# Reading a nanobody interface, swap by swap

The starting design is a 113-residue nanobody, modelled against a largely helical face of its target, the host range and adsorption protein.

Target sequence: MITLKKAGGIGRSLAILWAWERLEKPDDFDDWTEWANHVDRIMDDSELDERLVLSNGEPIGYIAYDFGECIHRIGTIMNISMMVMKPGHKMTREVWSAIRERAVHESCSWVARGQHLPGGHMKTIYTEV

Starting design: QVQLQESGGGLVQAGGSLRLSCAASGNSRSLYVMGWYRQAPGKEREFVAAISRGGYALYADSVKGRFTISRDNAKNTVYLQMNSLKPEDTAVYYCASGLGDYWGQGTQVTVSS

Predicted complex (target, then binder):
């Protein structure tokens, strides 16, 4: 069973660790500790809702999101700013279903997430709830 | 390289207490989040608790309020204080890195009714 639980500081710590496992240290930082401190500072200053993705109580992922509006869409948008899965786990239909259920609970009409494209470009994907 | 060595397991009557310890060594990234898992005979391994280097803890619902995870960063040691033990807590308890790539040998906890 997939559930979303308030992450607290532990969830962010897991997300940083999982992201580092999958990706190289970002170029702007000399070591992983410097990057981790930077992420903590950014997220502490944000109003993002941070959730652990749990599978039968085991933490297997993390999402951070807020809510907003945009000029191109009617209704509230859940903007996913960070989404990280534990190594060996993927974004299954069950995980997406839990995210959509959260969006419905918050009266959102859309879920927005970024997708990395070749050449360092990004696009935003909007999924109607 | 991560090395994890558990201690503190044993036999205890229901309602009793035990304190598990995990001496850890490794790089700061591998030890950034440490945790405990357990596995009872014939069952899948389950998450028990985790703690970040900064002291933030997460507990499985089954142990919340009864177990307390803590760590001493100077000694690279993680503790699990287990109170109000139940027969259902009987398992081999494993210390693990937050990635789950490294596990200790495990320590047996047996709770008699």
């Amino acid at each position: 069973m997939i559930t979303l639980k308030k992450a607290g500081g532990i969830g962010r710590s897991l997300a940083i660790l999982w992201a580092w496992e999958r990706l190289e240290k970002p170029d702007d930082f000399d070591d992983w500790t410097e990057w981790a401190n930077h992420v903590d500072r950014i997220m502490d200053d944000s109003e993002l809702d941070e959730r652990l993705v749990l599978s039968n109580g085991e933490p297997i992922g993390y999402i951070a999101y807020d809510f907003g509006e945009c000029i191109h869409r009617i209704g509230t948008i859940m903007n996913i700013s960070m989404m990280v899965m534990k190594p060996g786990h993927k974004m299954t239909r069950e995980v997406w279903s839990a995210i959509r259920e959260r969006a419905v609970h918050e009266s959102c009409s859309w879920v927005a997430r970024g997708q990395h494209l070749p050449g360092g470009h990004m696009k935003t994907i909007y999924t109607e709830v | 390289q991560v090395q994890l060595q558990e201690s503190g397991g044993g036999l205890v009557q229901a309602g009793g207490s035990l304190r598990l310890s995990c001496a850890a060594s490794g790089n700061s990234r591998s030890l950034y989040v440490m945790g405990w898992y357990r596995q009872a005979p014939g069952k899948e391994r389950e998450f028990v608790a985790a703690i970040s280097r900064g002291g933030y803890a997460l507990y499985a619902d089954s142990v919340k309020g009864r177990f307390t995870i803590s760590r001493d960063n100077a000694k690279n040691t993680v503790y699990l204080q287990m109170n109000s033990l139940k027969p259902e807590d009987t398992a081999v308890y494993y210390c693990a890195s937050g990635l789950g790539d490294y596990w200790g040998q495990g320590t047996q906890v047996t709770v008699s009714s």

The binder's CDR1 loop rests Arg29 on target Trp20, Tyr32 on target Ser13, and Val33 on target Ser13, Leu14 and Leu17. In CDR2, Tyr56 and Leu58 meet target Ile10. Framework Asp61 forms a salt bridge with target Lys5, while CDR3's Asp101 lies near the similarly charged target Glu21.

All structures and outcomes here are computed, not measured. Numbering runs sequentially along each chain, without an antibody scheme. Every swap is made in the binder, on the best design so far, called the template.

## Ser28 to Asp, Tyr32 to Asp, Ala57 to Pro

Is the effect of these swaps on affinity positive, negative or null?

Prediction: Negative. The design finds no reliable placement. Asp32 removes the ring lying on target Ser13, a plausible cost, though the swaps cannot be judged separately.

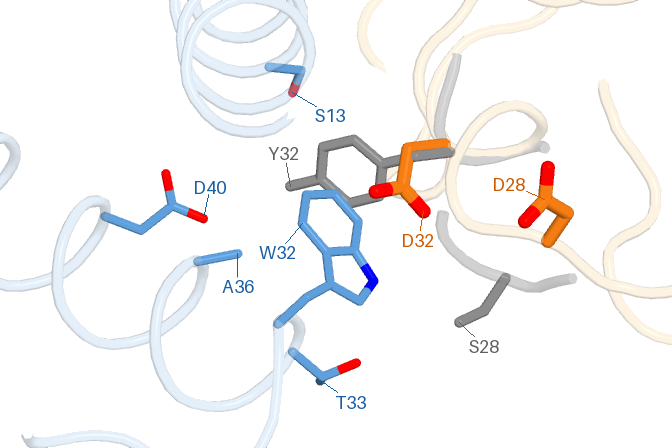
Tyr32 to Asp and Ser28 to Asp are overlaid on the earlier pose, old side chains gray and new orange, with target residues including Ser13 and Trp32 in blue. In every panel, a dashed line is a polar contact in that particular model; the discussion ignores those that don't recur across predictions.

## Arg29 to Trp

With Trp replacing Arg29, would the binder hold on more firmly?

Prediction: No, less firmly. Arg29 lies against target Trp20, whereas the new pose is uncertain. A rigid ring may fit poorly where a flexible, charged chain sits.

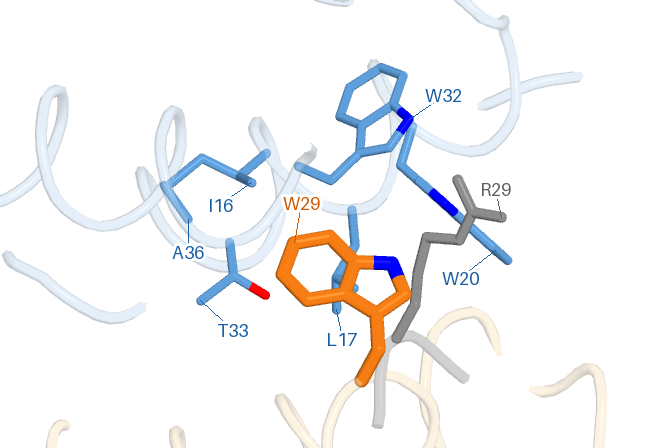
Arg29 to Trp is shown near target Trp20 and Trp32.

## Arg29 to Met, Val33 to Asp, Leu58 to Phe

Would this design bind less well than the template?

Prediction: Yes, less well. No dependable pose emerges. One suspect is Asp33, which puts a charge where valine meets the nonpolar target Leu14 and Leu17.

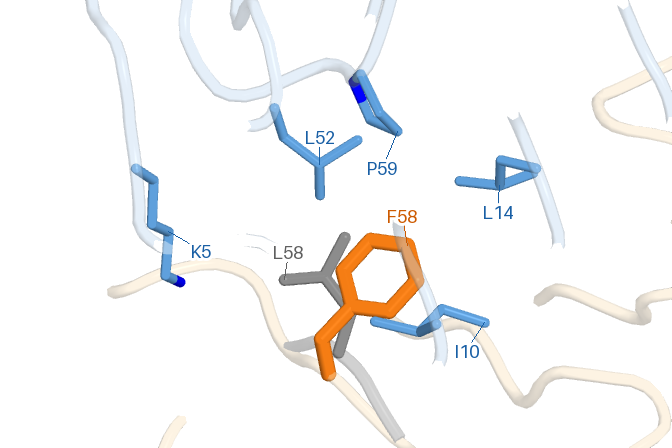
Leu58 to Phe is overlaid on the earlier pose near target Ile10, Leu52 and Pro59.

## Tyr32 to Phe, Val33 to Pro, Ser52 to Gly

How should this design rank against the template in binding?

Prediction: Below it. All three original residues touch target Ser13, and the new contacts are unresolved. Proline and glycine may disturb the loops there.

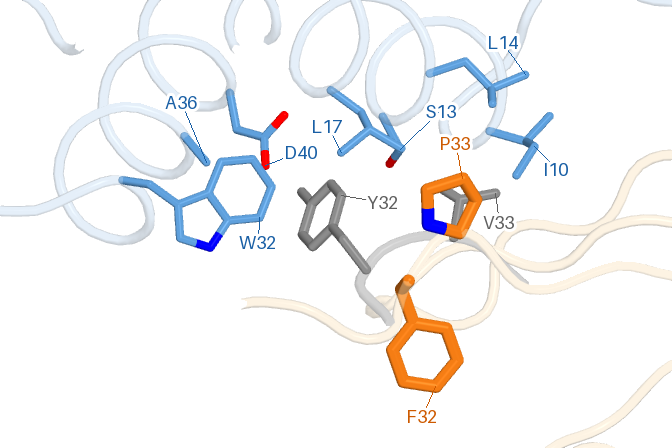
Val33 to Pro and Tyr32 to Phe are overlaid on the earlier pose near target Ser13, Leu14 and Leu17.

## Tyr32 to Leu, Ile51 to Pro, Tyr56 to Lys

Do these swaps make the binder stick better?

Prediction: No, binding worsens. The design cannot be placed with confidence. It gives up rings covering target Gly9, Ile10 and Ser13, and proline may distort the start of CDR2.

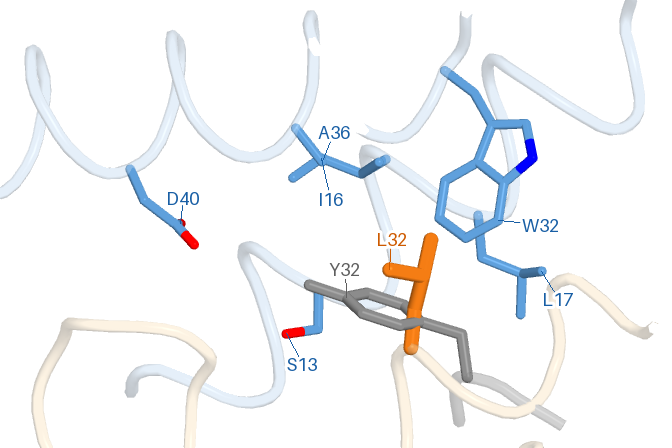
Tyr32 to Leu is shown near target Ser13 and Leu17.

## Gly100 to Pro

Is this swap's effect on affinity positive, negative or null?

Prediction: Positive, and this design becomes the template. Gly100 has no steady contact, and Pro100 only grazes target Lys86. However, binder Leu99 gains a backbone hydrogen bond to target Trp18 and packing on target Pro87, while binder Asp101 no longer crowds target Glu21. Proline probably helps by shaping CDR3.

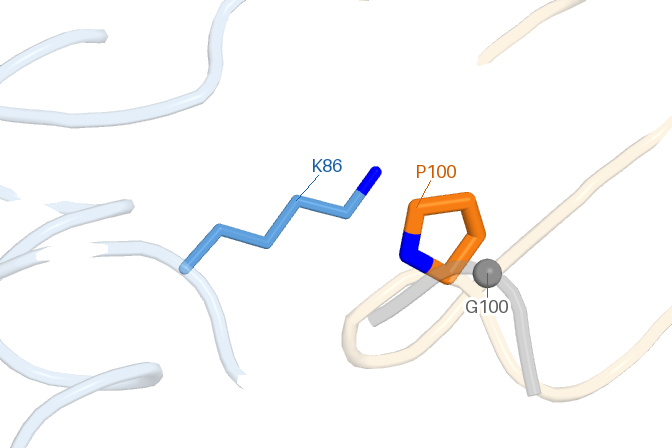
Gly100 to Pro is shown beside target Lys86.

## Ile51 to Val, Ala57 to Glu, Leu99 to Glu

Would these swaps give a firmer hold?

Prediction: No, a far weaker one. The pose becomes uncertain. Leu99 nestles against target Leu17, Glu21 and Pro87, so glutamate there could both spoil packing and repel the target's acid. The other swaps may contribute.

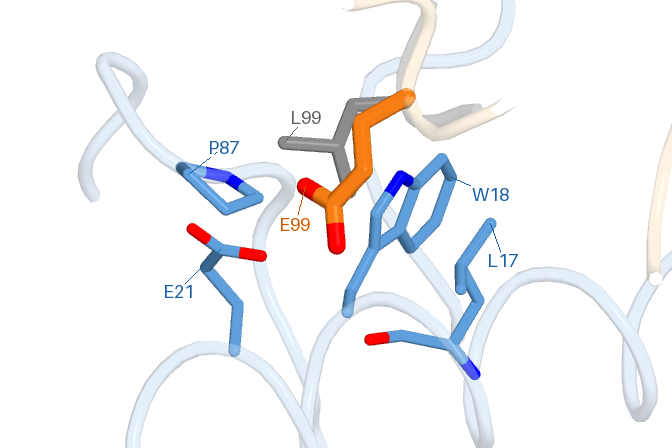
Leu99 to Glu is shown with target Leu17, Trp18, Glu21 and Pro87.

## Ala57 to Gly

Would the Gly57 design bind less well than the template?

Prediction: Yes, less well. Both residues merely brush target Ile10, so contacts do not explain the loss. Glycine may loosen CDR2.

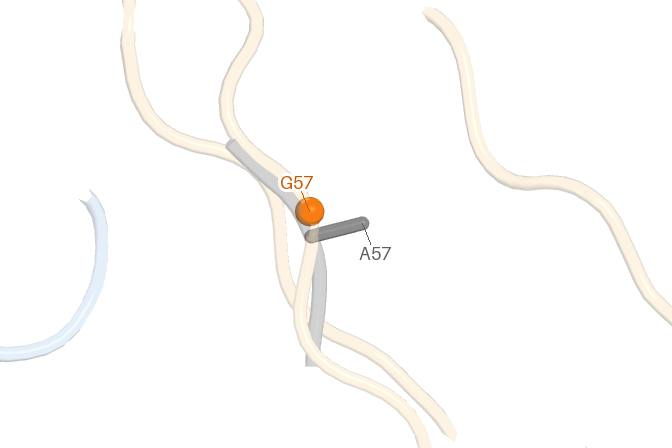
Ala57 to Gly is shown with no target residue close enough to draw.

## Tyr56 to Arg

Where should the Arg56 design rank in binding?

Prediction: Below the template. Arginine keeps tyrosine's contact with target Gly9 and Ile10, but binder Val33 loses its packing on that isoleucine. A long, positive side chain may shift how the binder sits.

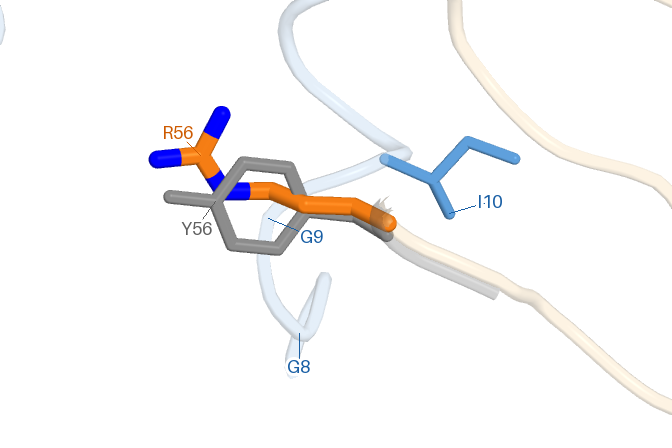
Tyr56 to Arg is shown with target Gly8, Gly9 and Ile10.

## Ser52 to Thr

Does threonine here make the binder stick better?

Prediction: No, binding is far worse. Serine lightly touches target Ile10 and Ser13, and threonine leaves no trustworthy pose. Its extra methyl group, branching close to the backbone, may not fit.

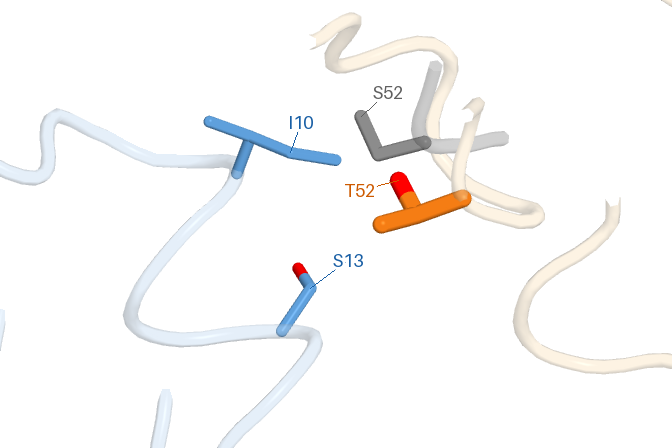
Ser52 to Thr is shown beside target Ile10 and Ser13.

## Ser52 to Asp

Is aspartate's effect on affinity positive, negative or null?

Prediction: Positive, and Asp52 joins Pro100 in the template. Serine's light touch becomes packing against target Ile10 and Ser13, with a hydrogen bond to the latter. The carboxylate seems to reach a polar partner that serine cannot.

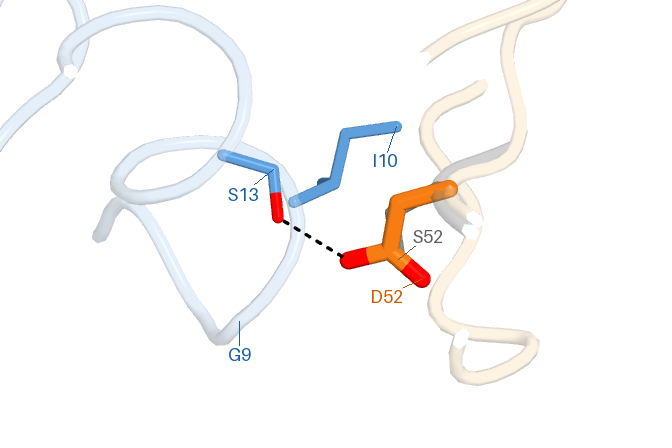
Ser52 to Asp is shown with target Gly9, Ile10 and Ser13.

## Gly54 to Asn, Tyr56 to Asp, Ala57 to Thr

With these CDR2 swaps, would the binder hold on more firmly?

Prediction: Yes, more firmly, and all three enter the template. As with the residues they replace, Asn54 makes no steady contact, Asp56 rests on target Gly9 and Ile10, and Thr57 skims target Ile10. Elsewhere, binder Tyr32 gains packing on target Leu17. The binder may settle more snugly, but no single swap can take the credit.

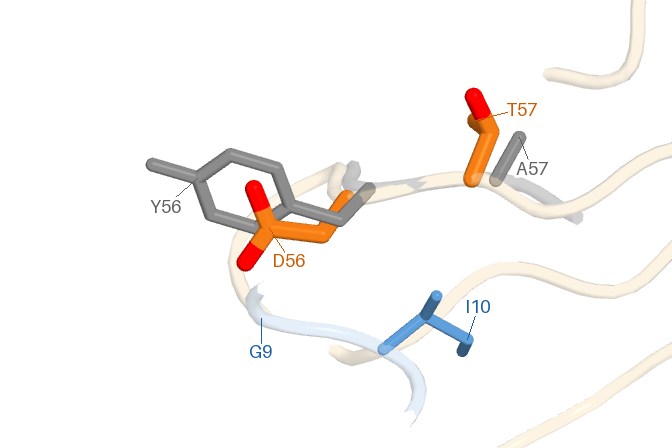
Tyr56 to Asp and Ala57 to Thr are shown near target Gly9 and Ile10.

## Asp52 to Ile

Would the Ile52 design bind less well than the template?

Prediction: Yes, far less well. No convincing placement remains. Isoleucine's side chain cannot replace aspartate's hydrogen bond to target Ser13, and it branches as threonine does, suggesting a shared problem of shape.

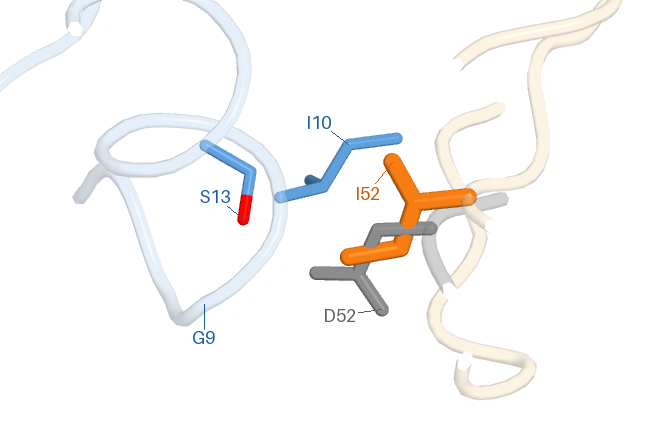
Asp52 to Ile is shown with target Gly9, Ile10 and Ser13.

## Asp56 to Pro

How should the Pro56 design rank in binding?

Prediction: Far below the template. Packing on target Gly9 and Ile10 persists, and binder Tyr37 gains a hydrogen bond to target Glu58. Yet binder Leu99 loses its hydrogen bond to target Trp18 and its packing on target Glu21. Constraining CDR2 may tilt the whole binder.

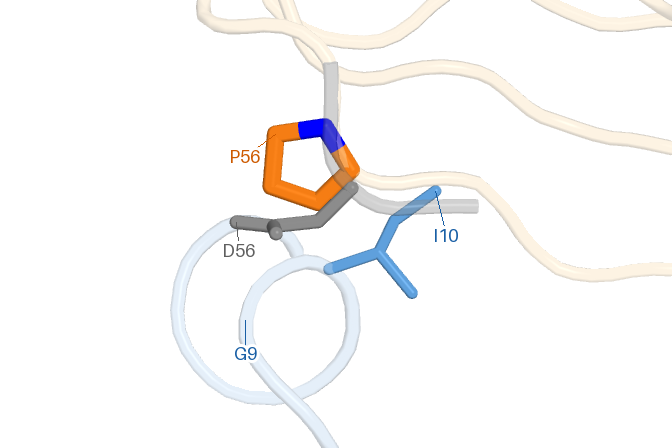
Asp56 to Pro is shown beside target Gly9 and Ile10.

## Asp52 to Ser

Does restoring serine make the binder stick better?

Prediction: No, binding worsens. The hydrogen bond to target Ser13 disappears, and binder Tyr32 and Val33 lose packing on target Leu17 and Ile10, respectively. Binder Leu99 trades its backbone bond to target Trp18 for one to target Lys86. A new bond from binder Tyr37 to target Glu58 apparently cannot compensate.

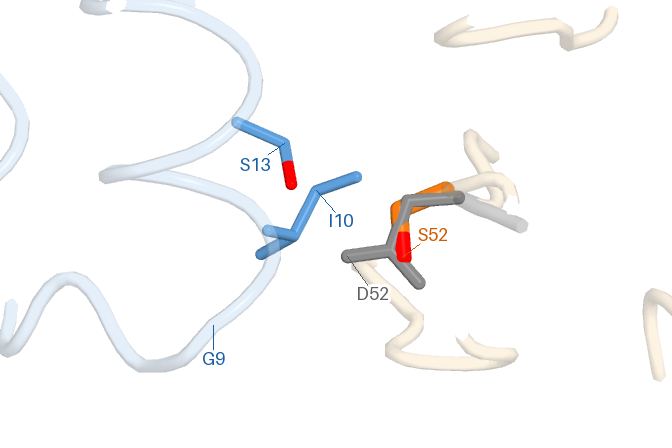
Asp52 to Ser is shown with target Gly9, Ile10 and Ser13.

## Arg29 to Leu, Val33 to Ile, Leu58 to Tyr

Is the combined effect on affinity positive, negative or null?

Prediction: Strongly negative. Leu29 still meets target Trp20 and Trp32 but lacks arginine's salt bridge to target Glu21. Ile33 loses packing on target Ile10 and Ser13, Tyr58 on target Lys5, and binder Leu99 lets go of target Trp18. Any of these losses could matter.

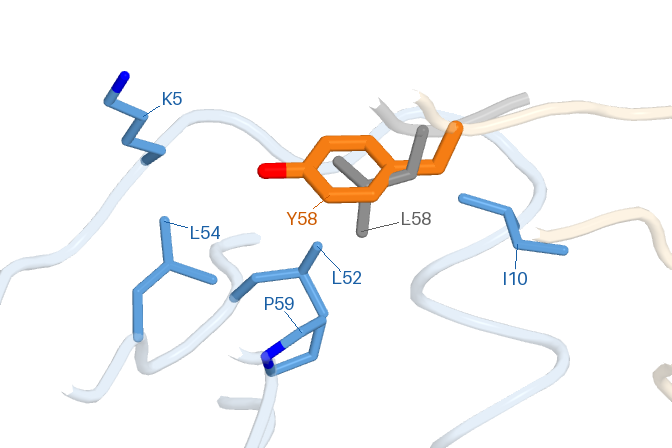
Leu58 to Tyr is shown near target Lys5, Ile10, Leu52 and Pro59.

## Val33 to Ala, Tyr59 to Ile, Leu99 to Phe

Would these swaps make the binder hold on more firmly?

Prediction: No, about as firmly as before, so the template stays. Ala33 gives up most of valine's packing, and Ile59 loses a faint contact with target Lys5. Phe99 keeps the backbone bond to target Trp18 but shifts its packing to target Leu14 and Pro59. Binder Tyr37 and Pro100 gain contact, while binder Asp101 again approaches target Glu21. Gains and losses may cancel.

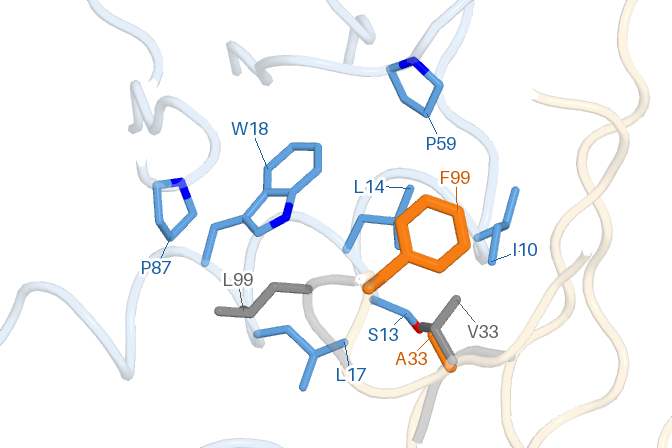
Leu99 to Phe and Val33 to Ala are shown near target Leu14, Leu17, Trp18 and Pro59.

## What this target wants from a binder

The best design carries Ser52 to Asp, Gly54 to Asn, Tyr56 to Asp, Ala57 to Thr and Gly100 to Pro. It is predicted to bind far better than the start, with a confidently modelled interface.

Final design: QVQLQESGGGLVQAGGSLRLSCAASGNSRSLYVMGWYRQAPGKEREFVAAIDRNGDTLYADSVKGRFTISRDNAKNTVYLQMNSLKPEDTAVYYCASGLPDYWGQGTQVTVSS

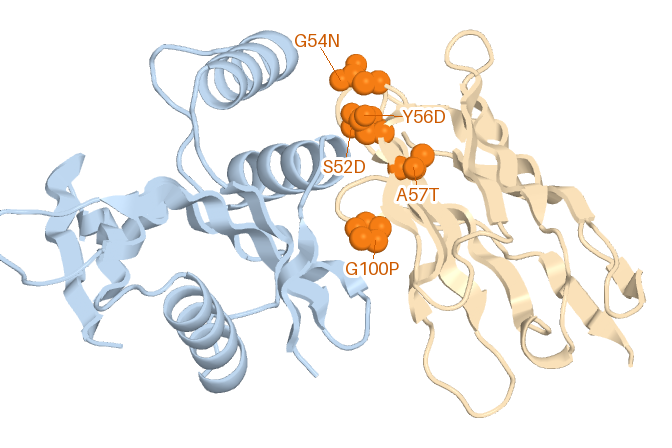
The final complex shows the target in pale blue, the binder in pale orange and the side chains that differ from the start as orange spheres.

The predictions favor nonpolar cover for target Ile10, Leu14 and Leu17, supplied by binder Val33, Leu58 and Leu99 alongside the ring of Tyr32. Polar links frame that patch: binder Asp52 to target Ser13, binder Arg29 to target Glu21, and the backbone of binder Leu99 to target Trp18.

In the binder, Asp52 and Pro100 have the clearest support, while Asn54, Asp56 and Thr57 are supported only as a set. The predictions disfavor threonine or isoleucine at 52, arginine or proline at 56, glycine at 57 and tryptophan at 29. Acids at 33 and 99 also look unfavorable, though they appear only alongside other swaps.